Q: Which residue stands out at this site?

A: A tryptophan in the first helix of the target, a bacterial nitroreductase. Its broad ring meets several side chains of the starting nanobody.

Q: Here is the target: MTAIGWNQKTIEEFHAKQGRGVGPWRDNLLLLTAKGVKSGDEITTPLVFRKDGDHYVVVASKGGAPHHPQWLHNLEANPIVEIELAKDGGTETFKAKAKPIMSGPERDRLYEHLSEVWPGFRDYQQRTERTIPVVVLERVPG

And the starting nanobody: QVQLQESGGGLVQAGGSLRLSCAASGNTYALDDAGWYRQAPGKEREFVAAILRSGTTYYADSVKGRFTISRDNAKNTVYLQMNSLKPEDTAVYYCASFAEGYWGQGTQVTVSS

The predicted pose of the binder on its target:
Amino acid sequence: MTAIGWNQKTIEEFHAKQGRGVGPWRDNLLLLTAKGVKSGDEITTPLVFRKDGDHYVVVASKGGAPHHPQWLHNLEANPIVEIELAKDGGTETFKAKAKPIMSGPERDRLYEHLSEVWPGFRDYQQRTERTIPVVVLERVPG
Amino acid sequence: QVQLQESGGGLVQAGGSLRLSCAASGNTYALDDAGWYRQAPGKEREFVAAILRSGTTYYADSVKGRFTISRDNAKNTVYLQMNSLKPEDTAVYYCASFAEGYWGQGTQVTVSS
């Protein structure tokens, strides 16, 4: 099973369960859709998230791989992304502006904030020399 | 390339127990964040249990209290102890690597009434 096939199954579960109780992540999973830098096609990635104030936060961990995930590169090129997450009895889809935080105290705070939901993130940071970025997602009006 | 090999499946009477094993090859950290999924005939593959390098465990509600996931780091192996088995636990059980995003080939568990 390729990484694409793994994500596809998680997305199927997400939709079947309206974003709730999905795998071990339960209610802390969202779907991020970004335009691919090379293809221009929309690519959807399920990501662990946590709310921070009025914003949503995810990490570009890729399990601690030495290079950043492609979805991070895609949103750096086109920072308006689409977010789907659980709301009320179904899901909500909206546009968001993605702001990567590559390093520093705010990145560290948010990374730890997310690690409370998925403790594996602490292990992933230890596996790699790169500082794993955090991405802040701010809802775009309209 | 990571390879995951499940073993320990079989036929068991309701109320019985089985212990599944998953061994990884290809790298030494594939099972650091690992788990089990299962797929019954005609149903979607569903999450069963997960264990992280930290030792934190997760369970689907349907198996909580009956199944226990564990890891033996010396053997690079993850286990699923399944107790109080019910006919609805009948499925192919797949070992999963969350870090690599990969499943093994699966092992059949059949629970008879």

What do the outcomes rest on?

A: Every structure and effect is computed, and none is measured. Numbering runs sequentially along each chain, without an antibody scheme. Swaps are in the binder, each variant built on and compared with the incumbent, the best design so far.

Q: Tell me whether S54M/Y102V gains or loses affinity.

A: It is predicted to lose affinity. S54 in CDR2 grazes target P119 and D123, while Y102 in CDR3 rests against target M1. The variant cannot be placed reliably, so contacts cannot explain the loss.

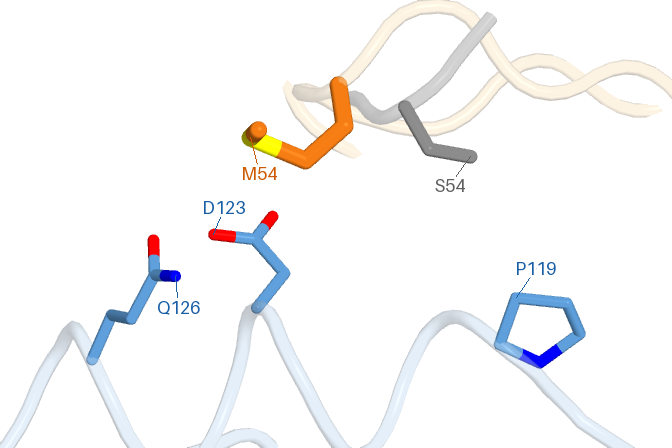
S54M near target P119, D123 and Q126, with the old side chain gray, the new one orange and target residues blue. Dashes in these pictures mark polar contacts in a single prediction; some don't hold up in repeat predictions, and the text doesn't count them.

Q: Characterise the binding outcome of Y29L/Y102F.

A: Predicted binding is greatly impaired. Y29 in CDR1 only brushes target R127, and F102 keeps the ring that lay against target M1. Both swaps remove a hydroxyl, but with the complex uncertain, the cause is unclear.

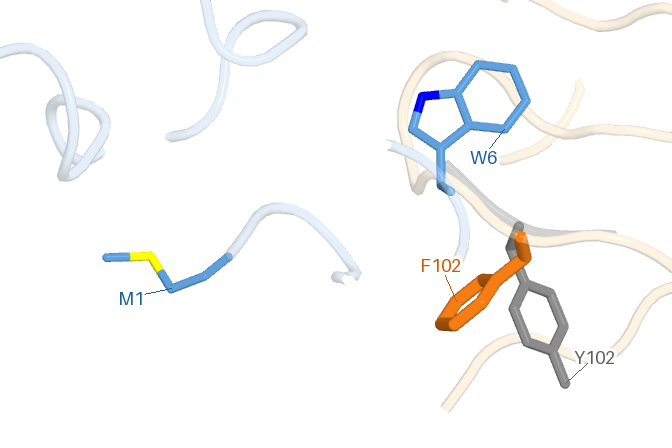
Y102F near target M1 and W6.

Q: Does A50G/L52V/R53K sacrifice binding strength?

A: Yes, heavily, in the prediction. In CDR2, A50 skims target P24, L52 covers target W118 and P119, and R53 leans on target D123. Shrinking all three may loosen the fit, though no dependable arrangement emerges to confirm it.

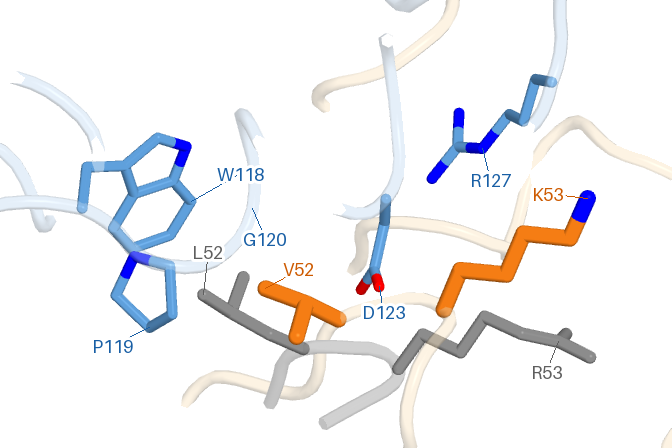
L52V and R53K near target W118, P119 and D123.

Q: How would binding shift with D32E/L52V/F98S?

A: It would likely weaken sharply. D32 in CDR1 forms a salt bridge with target R127, and F98 in CDR3 nestles among target W6, P24 and W25. Serine cannot fill that hydrophobic space, but the docking is uncertain and either other swap could contribute.

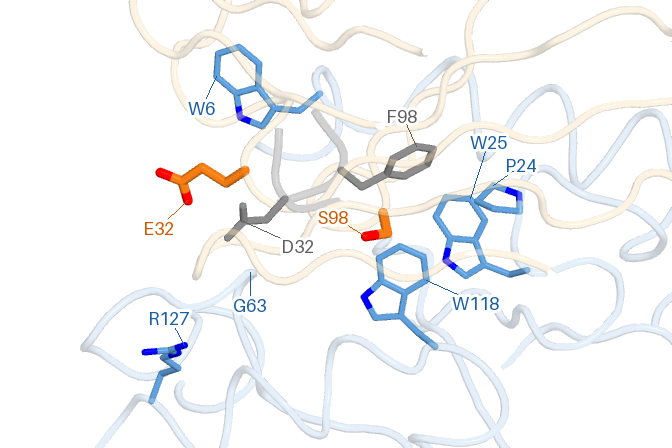
F98S and D32E near target W6, P24, W25 and R127.

Q: Is complex formation favoured or disfavoured by D33N/Y102L?

A: Favoured, by prediction, so this becomes the incumbent. D33 in CDR1 hydrogen-bonds to target Y124 but sits near the like charge of target D123. Neutral N33 hydrogen-bonds to D123 instead, plausibly relieving repulsion. L102 only brushes target M1 and W6, and binder D32 loses its salt bridge. Neither swap can take sole credit.

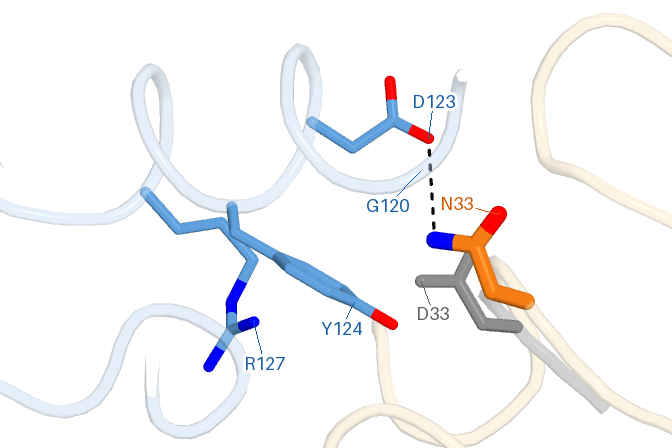
D33N near target D123, Y124 and R127.

Q: Does R53H/Y58V/A99Y gain or lose affinity?

A: It loses much of its predicted affinity. H53 adds a hydrogen bond to target D123, and Y99 in CDR3 presses against target G64, Y124 and R127. However, Y58 in CDR2 covers target P24 and W118, whereas V58 merely grazes target P24 and R26. Losing that ring may outweigh the additions.

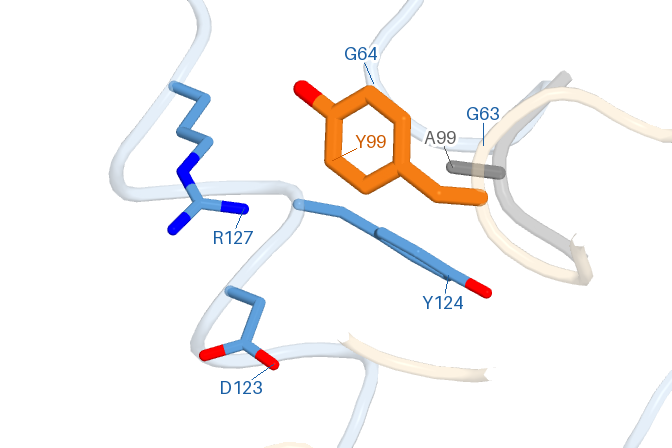
A99Y near target G64, Y124 and R127.

Q: Characterise the outcome of G101F.

A: Modelled binding improves, making a new incumbent. G101 in CDR3 hardly reaches the target, whereas F101 lies against target A3, W6 and K62. This lone swap probably helps by burying the tryptophan's ring and the lysine's hydrocarbon stem.

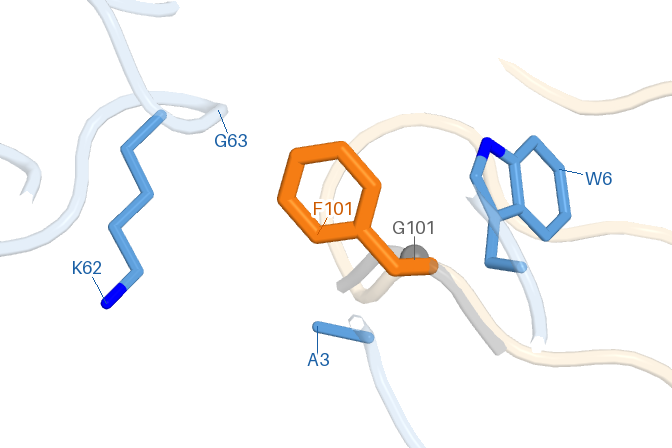
G101F near target A3, W6 and K62.

Q: Does A34P/A99D/L102T sacrifice strength?

A: No, predicted strength improves, and all three swaps carry forward. A99 has only glancing contacts, while D99 makes a salt bridge with target R127. P34, in CDR1, stays off the target like the alanine, T102 skims target W6, and binder F101 now also meets target G63. The charge pair is a plausible cause, but is not isolated.

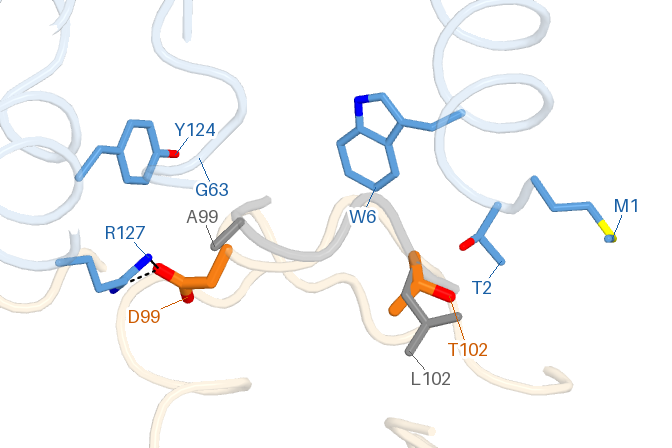
A99D and L102T near target W6, Y124 and R127.

Q: How would binding shift with F101E?

A: It would likely weaken. E101 still touches target W6 but gives up target K62 and G63, forming no salt bridge with the lysine. This spot appears to prefer a nonpolar ring to a carboxylate.

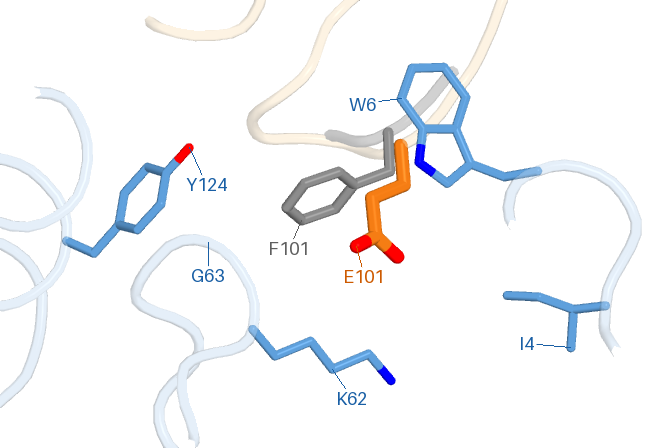
F101E near target W6, K62 and G63.

Q: Is the complex favoured or disfavoured by R53K/F98Y/F101E?

A: Strongly disfavoured in the model. K53 keeps contact with target D123, and E101 again reaches only target W6. In the incumbent, F98 also touches target W118 and makes a backbone hydrogen bond with target Y124. Y98 loses both, so its hydroxyl may fit poorly, though the blame could be shared.

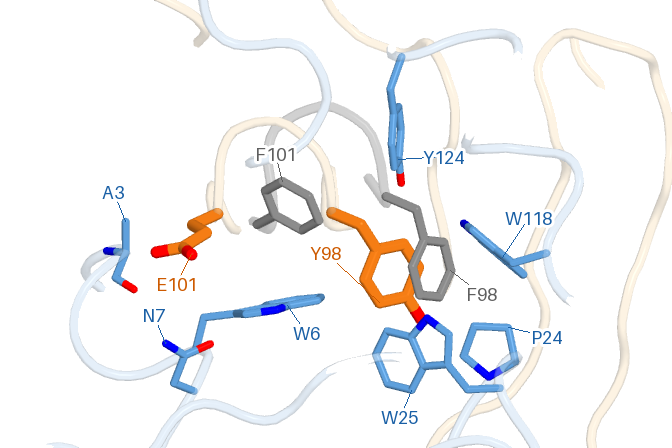
F101E and F98Y near target W6, P24, W25 and W118.

Q: Tell me whether D32N/T56V/Y58F gains or loses affinity.

A: Neither; predicted affinity is about the same, and the incumbent stays. N32 drops the salt bridge to target R127, which D32 has by now regained. V56 in CDR2 loses a faint contact with target P119. F58 gives up a hydrogen bond to the backbone of target V117 but still covers target P24 and W118, suggesting the ring matters more than the hydroxyl.

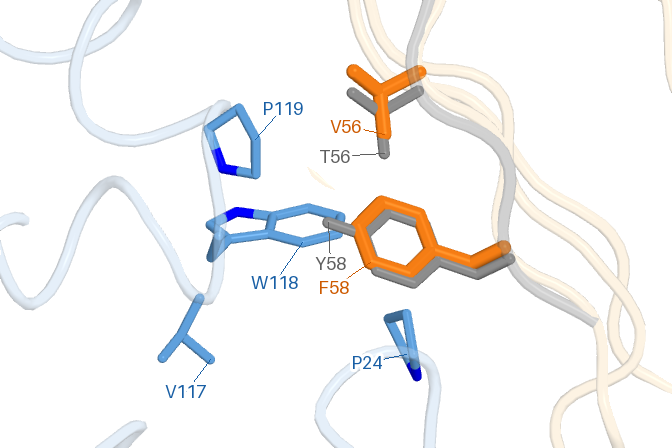
Y58F and T56V near target P24, V117, W118 and P119.

Q: Characterise the outcome of Y29K/N33I/F98G.

A: Computed binding is severely impaired. Lysine puts a positive charge where Y29 rests on target R127, isoleucine cannot make N33's hydrogen bond to target D123, and glycine removes F98's ring. Any could hurt, and the complex is too uncertain to say which.

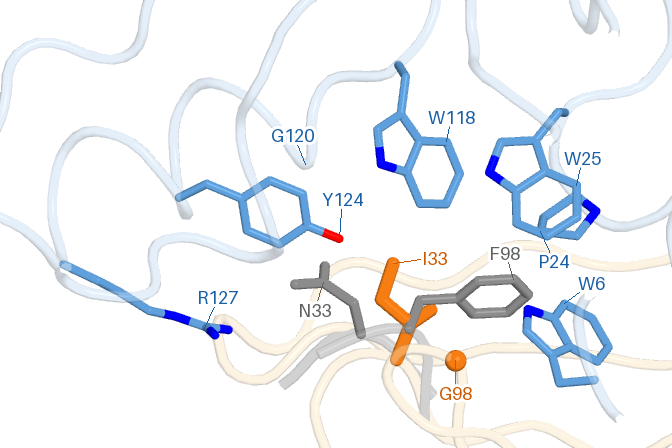
F98G and N33I near target W6, W25, W118 and Y124.

Q: Does S97I/F98L/F101P sacrifice strength?

A: Yes, the predicted loss is large. S97 just brushes target W6, while both phenylalanines lie against it. Removing two rings and constraining CDR3 with proline may undo that fit, though the new contacts cannot be trusted.

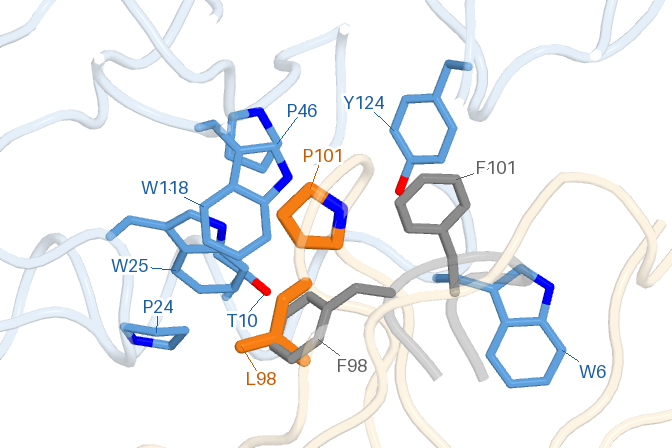
F98L and F101P near target W6, P24, W25 and W118.

Q: How would binding shift with Y29W/S54F/Y58V?

A: It would likely weaken. W29 keeps contact with target R127, and F54 finds no lasting partner. V58 retains target P24 but loses target W118 and the hydrogen bond to target V117, again pointing to the missing ring. Elsewhere, binder R53 gains a salt bridge with target D123, while binder D99 comes unfavourably near that same acid.

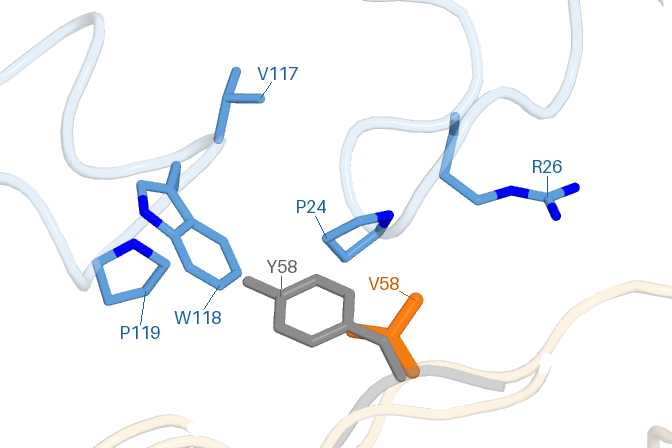
Y58V near target P24, V117 and W118.

Q: Is the complex favoured or disfavoured by Y58F/F98N?

A: Heavily disfavoured, by prediction, with no credible placement. Y58F is tolerated in an earlier variant, so suspicion falls on N98, a small polar side chain replacing a ring among the target's tryptophans.

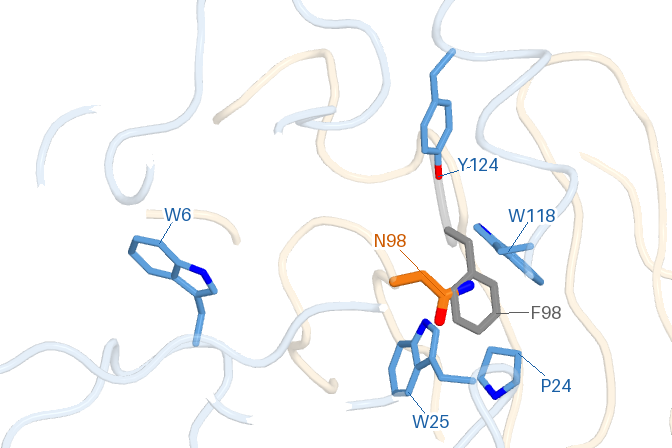
F98N near target W6, P24, W25 and W118.

Q: Which design is best overall?

A: The one carrying D33N/A34P/A99D/G101F/Y102T, with a confidently modelled interface and far better predicted binding than the start: QVQLQESGGGLVQAGGSLRLSCAASGNTYALDNPGWYRQAPGKEREFVAAILRSGTTYYADSVKGRFTISRDNAKNTVYLQMNSLKPEDTAVYYCASFDEFTWGQGTQVTVSS

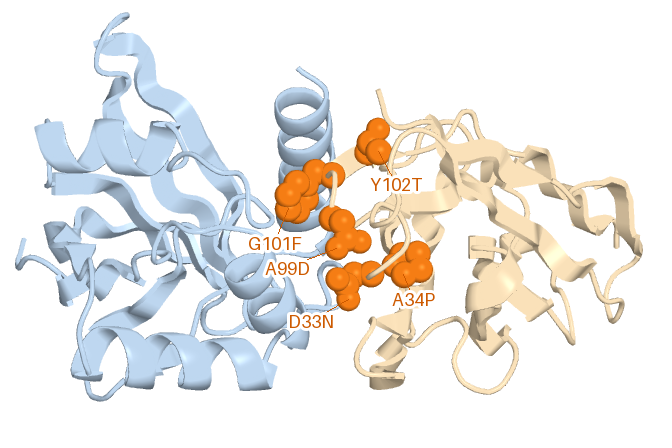
The final complex, with the target pale blue, the binder pale orange and side chains differing from the start as orange spheres.

Q: What does this target want from a binder?

A: The predictions favour rings over its hydrophobic surface: binder F98 among target W6, P24, W25 and W118, F101 against target W6, K62 and G63, and tyrosine or phenylalanine at binder 58 over target P24 and W118. Binder L52 and framework F47 and W103 extend that cover.

On the charged side, they favour neutral N33 beside target D123 and acidic D99 facing target R127, although each arrives with other swaps. Binder D32's salt bridge appears dispensable.

They argue against glutamate at binder 101, valine at 58, and shrinking 50, 52 and 53 together. Every variant replacing F98 fares far worse, even with tyrosine, though none changes it alone.